Reading a nanobody interface on a SnoaL-like protein

A glycine sits in the middle of the site considered here, on a helix of a bacterial SnoaL-like domain-containing protein. With no side chain, it leaves the helix backbone open to a binder, in this case a nanobody of 123 residues. Every structure and every effect on binding below is computed, and none is measured.

Target sequence: MEQSLNEILSAKNDMVKKGQIVEATEKFFAPNVRTIDFDGTVTNGKSEMLAKMQGFAGAIAAVNGITMHHTSLNGNISFAEFTFDFDMKDGSKIFWHEILRSVWENGKIVEEQYFKS

Starting nanobody: QVQLVESGGGVVQPGRSLRLSCAASGFPISSYEMGWYRQAPGKQRELVASIGSINDTTNYADSVKGRFTISRDNSKNTMYLQMNSLKPEDTAVYYCARSKFDVRRRGLSHDYWGQGTQVTVSS

Predicted structure:
Amino acid sequence: MEQSLNEILSAKNDMVKKGQIVEATEKFFAPNVRTIDFDGTVTNGKSEMLAKMQGFAGAIAAVNGITMHHTSLNGNISFAEFTFDFDMKDGSKIFWHEILRSVWENGKIVEEQYFKS
Amino acid sequence: QVQLVESGGGVVQPGRSLRLSCAASGFPISSYEMGWYRQAPGKQRELVASIGSINDTTNYADSVKGRFTISRDNSKNTMYLQMNSLKPEDTAVYYCARSKFDVRRRGLSHDYWGQGTQVTVSS
């Protein structure tokens, strides 16, 4: 019995909502994943993304909120809309209202692109 | 003053082992995301291994998984890279780096690097 992609997506979004961003990256990203950030910066490889997420998680002073708004899945492409609200240890604040566009293959993300308002 | 000093590089035959050390001063390595990077001639610098400030979570490039082990000894303020089963493809200058998350760029910024230690794997 195979987990549907809808169930896999829901599990990933639940982990993100709980702030388990390193764990989600480890579980759902393909080894050769490619990510494209707001400014067009590309990160190649799951290990590079894990280092980035570990650094991000280590820099959070407080989680003020993680809100999941809407999601959609059509074929192997998903969209998830979140608002992230964090205080950072360096004194800055994050308030990111973003959409994550993910391309899935064999239950793993092979490409993810981030958009913000 | 923050400093990172690598040591332990050398010339070795394929299949042999080396252990690199990164001695840190001016900050506690337990509080930072730390990593080993390498740059072969004509190639971009690439992540080899990283170790996180929370739970010492480790992460490895696919090309070194199962062969390399990152660790740190907080009492000596020193990070290590144990490199087993070395291959000619591992030939590079190896750097240790301290990372911080750069909120503006939404990515890692490496604010301090060591000067590097050469590892050459050849017969």

Residues are numbered sequentially along each chain, without an antibody numbering scheme. The glycine is the target's G55, and the binder's E33 and F101 both rest against it at the start. Each candidate is made from the best design so far, called the parent sequence, and compared with it.

1. How does predicted affinity change with L108→E in the binder's CDR3? Result: It falls steeply. L108 lies against A51 and K52 on the target helix, whereas the glutamate candidate cannot be placed reliably on the target. The nearby lysine might seem to invite an acid, but leucine probably uses the hydrocarbon part of that side chain, where a charge would be costly to bury.

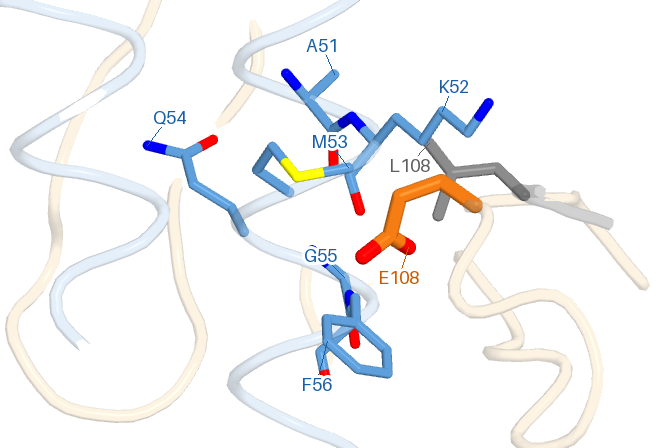
L108→E laid onto the parent's pose, with the old side chain gray, the new one orange and target residues, including A51, K52 and G55, blue. Here and below, any dashes link polar atoms that lie close in one sampled model; the text goes by what most predictions agree on, which may be fewer bonds.

2. Would the opposite charge, L108→K, be expected to mature affinity? Result: No, predicted affinity erodes badly. No dependable binding mode emerges to replace the leucine's packing on target A51 and K52. Since both charges fail, the likely preference here is for a nonpolar side chain.

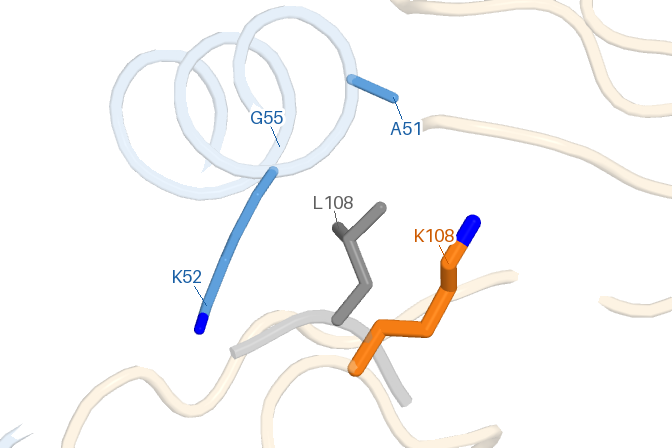
L108→K beside target A51, K52 and G55.

3. Relative to the parent sequence, is the CDR2 candidate N59→M modelled as a tighter or a looser binder? Result: Far looser. N59 hydrogen-bonds to the backbone of target S47 and nestles against S47 and L50. Methionine is longer and lacks the amide for that bond, which may be why its complex is so uncertain.

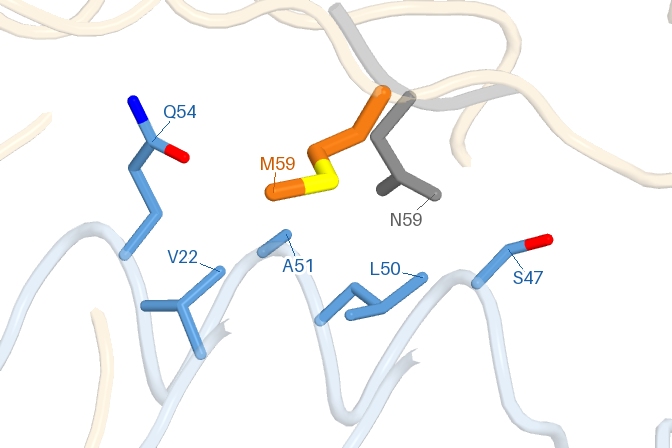
N59→M near target S47, L50 and Q54.

4. Consider E33→I in CDR1 together with V103→P in CDR3. Does the pair raise, lower or preserve predicted binding? Result: It lowers it greatly. In the parent sequence, E33 touches target G55, and V103 sits on the hydrophobic target residues M88 and I94. The candidate has no trustworthy bound structure, and this comparison alone cannot divide the blame between the mutations.

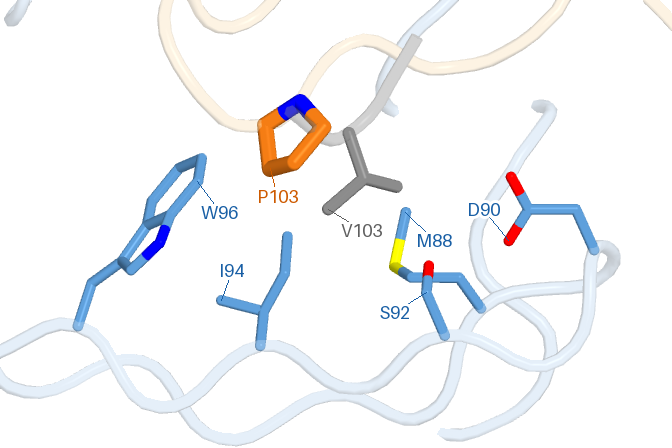
V103→P with target M88, I94 and W96.

5. Good or bad for predicted binding: L108→F? Result: Very bad. Phenylalanine keeps the position hydrophobic, yet the fit against target A51 and K52 gives way to an unsettled complex. Shape evidently matters too, and a broad, rigid ring may not fit where leucine does.

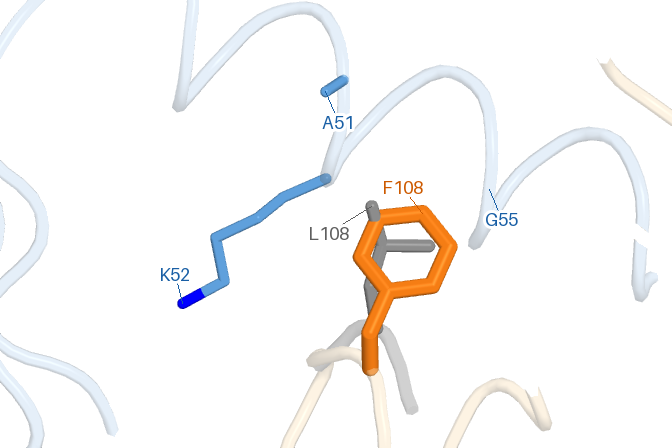
L108→F beside target A51, K52 and G55.

6. What happens to predicted affinity with R106→W in CDR3? Result: It falls. R106 forms salt bridges with target D37 and E98 while lying against D37, F38 and W96. Tryptophan keeps the backbone hydrogen bond to target K52 and contacts D37, K52, F56, I94 and W96, but the salt bridges go, as does the backbone hydrogen bond between binder T57 and target Q54. The new packing apparently does not repay those losses.

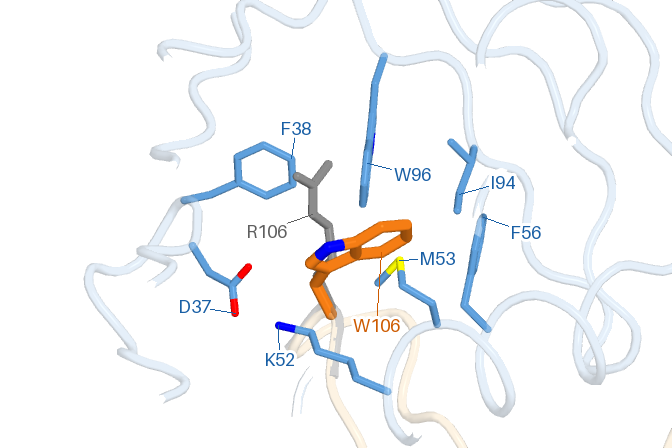
R106→W among target D37, F38, K52, F56, I94 and W96.

7. Would V103→P on its own count as an affinity-maturing mutation? Result: No, it severely erodes predicted affinity. Valine covers target M88 and I94, and with proline the nanobody finds no convincing placement. Proline restricts the backbone and may bend CDR3 away from this patch. It is enough to explain candidate 4, so the effect of E33→I remains unknown.

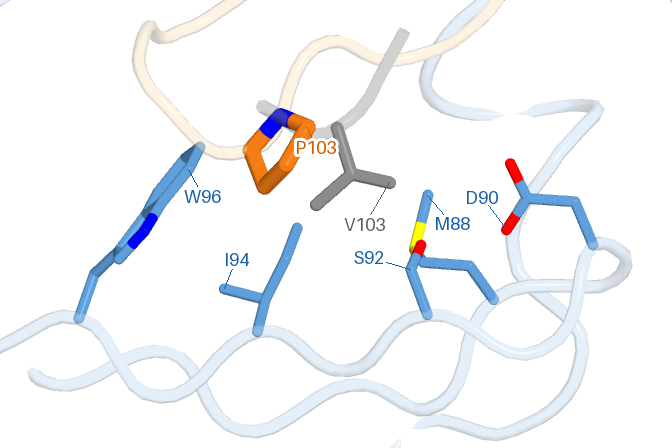
V103→P facing target M88, S92 and I94.

8. Is the R106→L candidate predicted to bind more tightly or more loosely than the parent sequence? Result: Much more loosely. Leucine cannot pair with target D37 and E98 as arginine does, and no clear complex forms in the prediction. Both uncharged replacements lose, which suggests that the positive charge matters. Tryptophan may soften the loss with its larger surface.

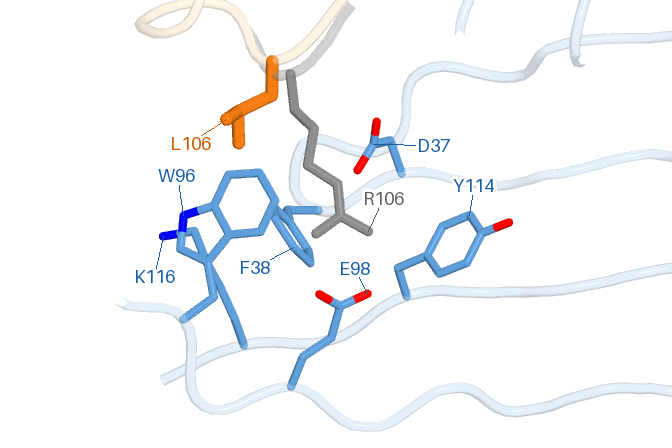
R106→L near target D37, F38, W96 and E98.

9. Take S50→R and S53→D together in CDR2. Is computed binding raised, lowered or preserved? Result: Lowered by a wide margin. Binder S50 hydrogen-bonds to target Q54, while S53 only grazes target G58, and the candidate's position on the target is unresolved. Arginine could crowd the helix, or aspartate could bring an unpaired charge close to it, but neither mutation is tested alone.

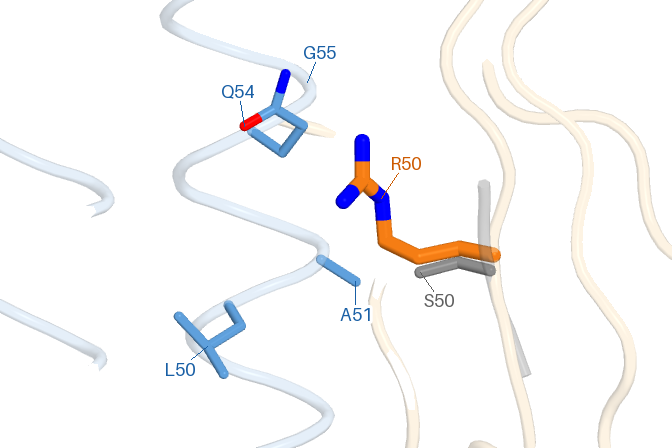
S50→R beside target L50, A51, Q54 and G55.

10. Is R105→A in CDR3 good or bad for modelled binding? Result: Decidedly bad. R105 makes only glancing contact with target D39, yet the alanine candidate has no reliable bound arrangement. The contacts do not explain a loss this large.

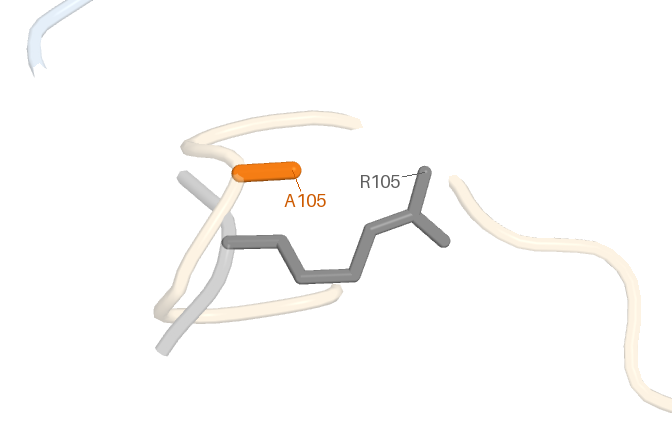
R105→A, with no target residue close enough to be drawn.

11. How does predicted affinity respond to E33→D? Result: It rises. Glutamate simply rests on target G55, whereas aspartate, one carbon shorter, hydrogen-bonds to that glycine's backbone. The backbone bond between binder T57 and target Q54 is lost, but a shorter side chain seems to suit this close approach to the helix. This candidate becomes the parent sequence.

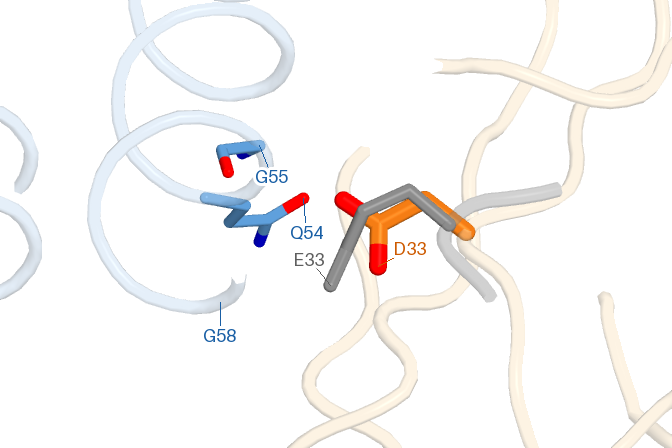
E33→D with target Q54, G55 and G58.

12. Is N59→H predicted to mature affinity? Result: No, predicted affinity drops sharply. Histidine can form hydrogen bonds, but it yields no credible complex in place of asparagine's contacts with target S47 and L50. Taken with methionine, this suggests that the bond to the S47 backbone needs the size and geometry of a small amide.

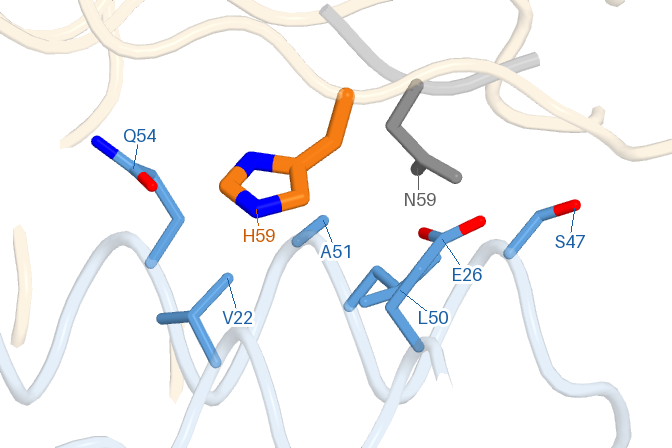
N59→H near target V22, S47, L50 and Q54.

13. With both K100→R and F101→Y in CDR3, is the nanobody expected to be a tighter or a looser binder? Result: Tighter in the prediction. Neither residue at position 100 holds a steady contact with the target, and Y101 lies on target G55, F56 and A59 just as F101 does in the parent sequence. Elsewhere, binder D62 gains contact with target P31, while S50 loses its hydrogen bond to target Q54 and R106 its backbone bond to target K52. These shifts do not clearly explain the gain, and neither mutation can be credited alone. Both are carried forward.

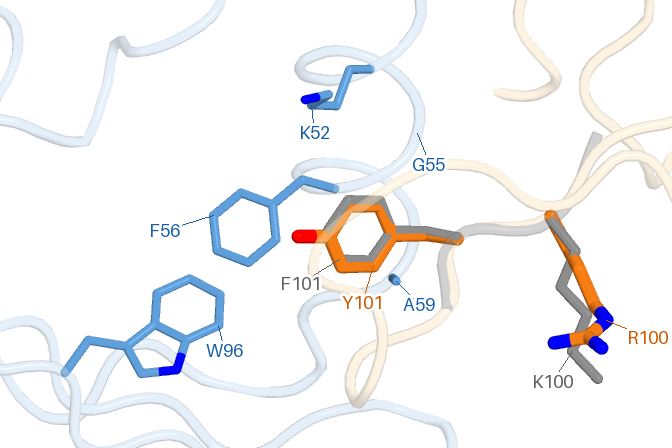
F101→Y and K100→R, with target G55, F56, A59 and W96.

14. Consider D33→L. Does it raise, lower or preserve predicted binding? Result: It raises it. In the current parent sequence, D33 only brushes target Q54 and G55, and leucine settles against both. Binder S50 and T57 regain their hydrogen bonds to target Q54, and binder I54 meets target G58. In exchange, L47 loses its backbone bond to target E48, D62 leaves target P31, and Y101 leaves target A59. Leucine branches at the same carbon as aspartate, so it plausibly keeps a suitable reach while covering the glycine without burying a charge. It joins the parent sequence.

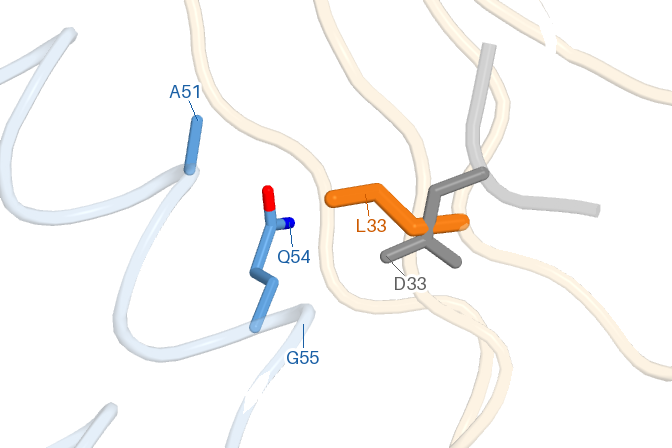
D33→L beside target A51, Q54 and G55.

15. Good or bad for computed binding: I54→L in CDR2 combined with L108→W? Result: Very bad. Binder I54 rests on target G58, and L108 on target A51 and K52, but the candidate cannot be positioned with any certainty. An oversized ring at 108 would agree with the phenylalanine result, although I54→L may also contribute.

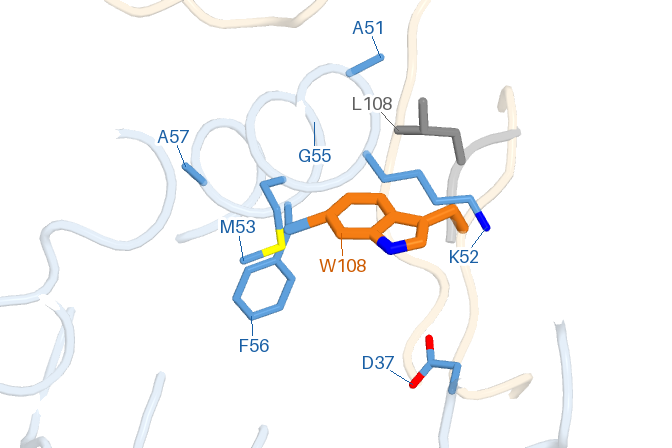
L108→W among target A51, K52, G55 and F56.

16. What does V103→K do to predicted affinity? Result: It sends it down steeply. Valine's contact with target M88 and I94 is replaced by no well-defined interface. Lysine brings length and charge to a hydrophobic patch, and its failure alongside proline's suggests a need for a compact nonpolar residue with an ordinary backbone.

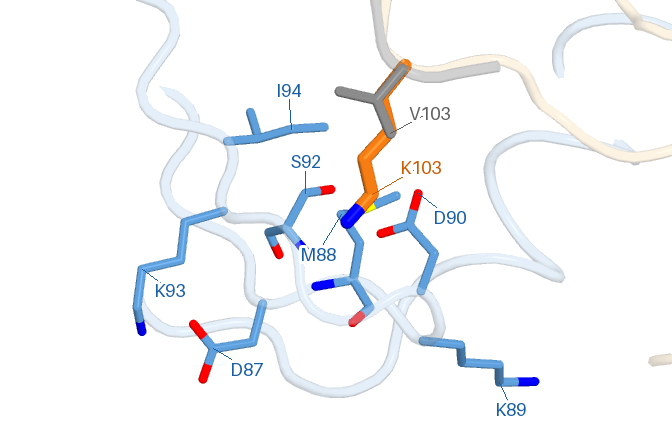
V103→K laid onto the parent's pose, near target M88, D90 and I94.

The best design of the series is candidate 14, whose predicted binding is far better than the starting nanobody's and whose interface is modelled with confidence. It differs from the start by E33→L, K100→R and F101→Y.

Final nanobody: QVQLVESGGGVVQPGRSLRLSCAASGFPISSYLMGWYRQAPGKQRELVASIGSINDTTNYADSVKGRFTISRDNSKNTMYLQMNSLKPEDTAVYYCARSRYDVRRRGLSHDYWGQGTQVTVSS

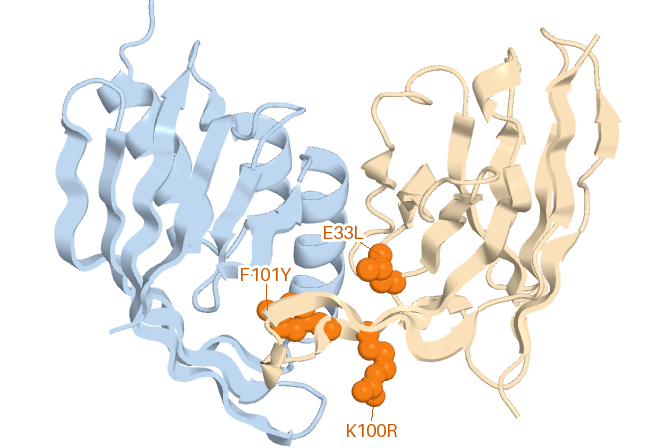
The final complex, with the target pale blue, the binder pale orange and the side chains that differ from the start as orange spheres.

What, then, does this target want from a binder? The predictions favor close, largely nonpolar cover of the helix around its G55. At binder position 33, leucine is preferred to aspartate, and aspartate to glutamate. An aromatic ring at 101 spans target G55, F56 and W96, with tyrosine favored as part of a pair with R100. Leucine at 108 suits target A51 and K52, and valine at 103 suits target M88 and I94.

Around that core, the predictions favor arginine at 106 to pair with target D37 and E98, asparagine at 59 to bond with the backbone of target S47, and keeping R105 despite its slight contact. In the best design, binder S50 and T57 also hydrogen-bond to target Q54, binder I54 covers target G58, and framework L47 lies on target S47 and E48. The changes to avoid, as modelled, are charges or aromatic rings at 108, proline or lysine at 103, larger side chains at 59, hydrophobic replacements at 106, and S50→R combined with S53→D.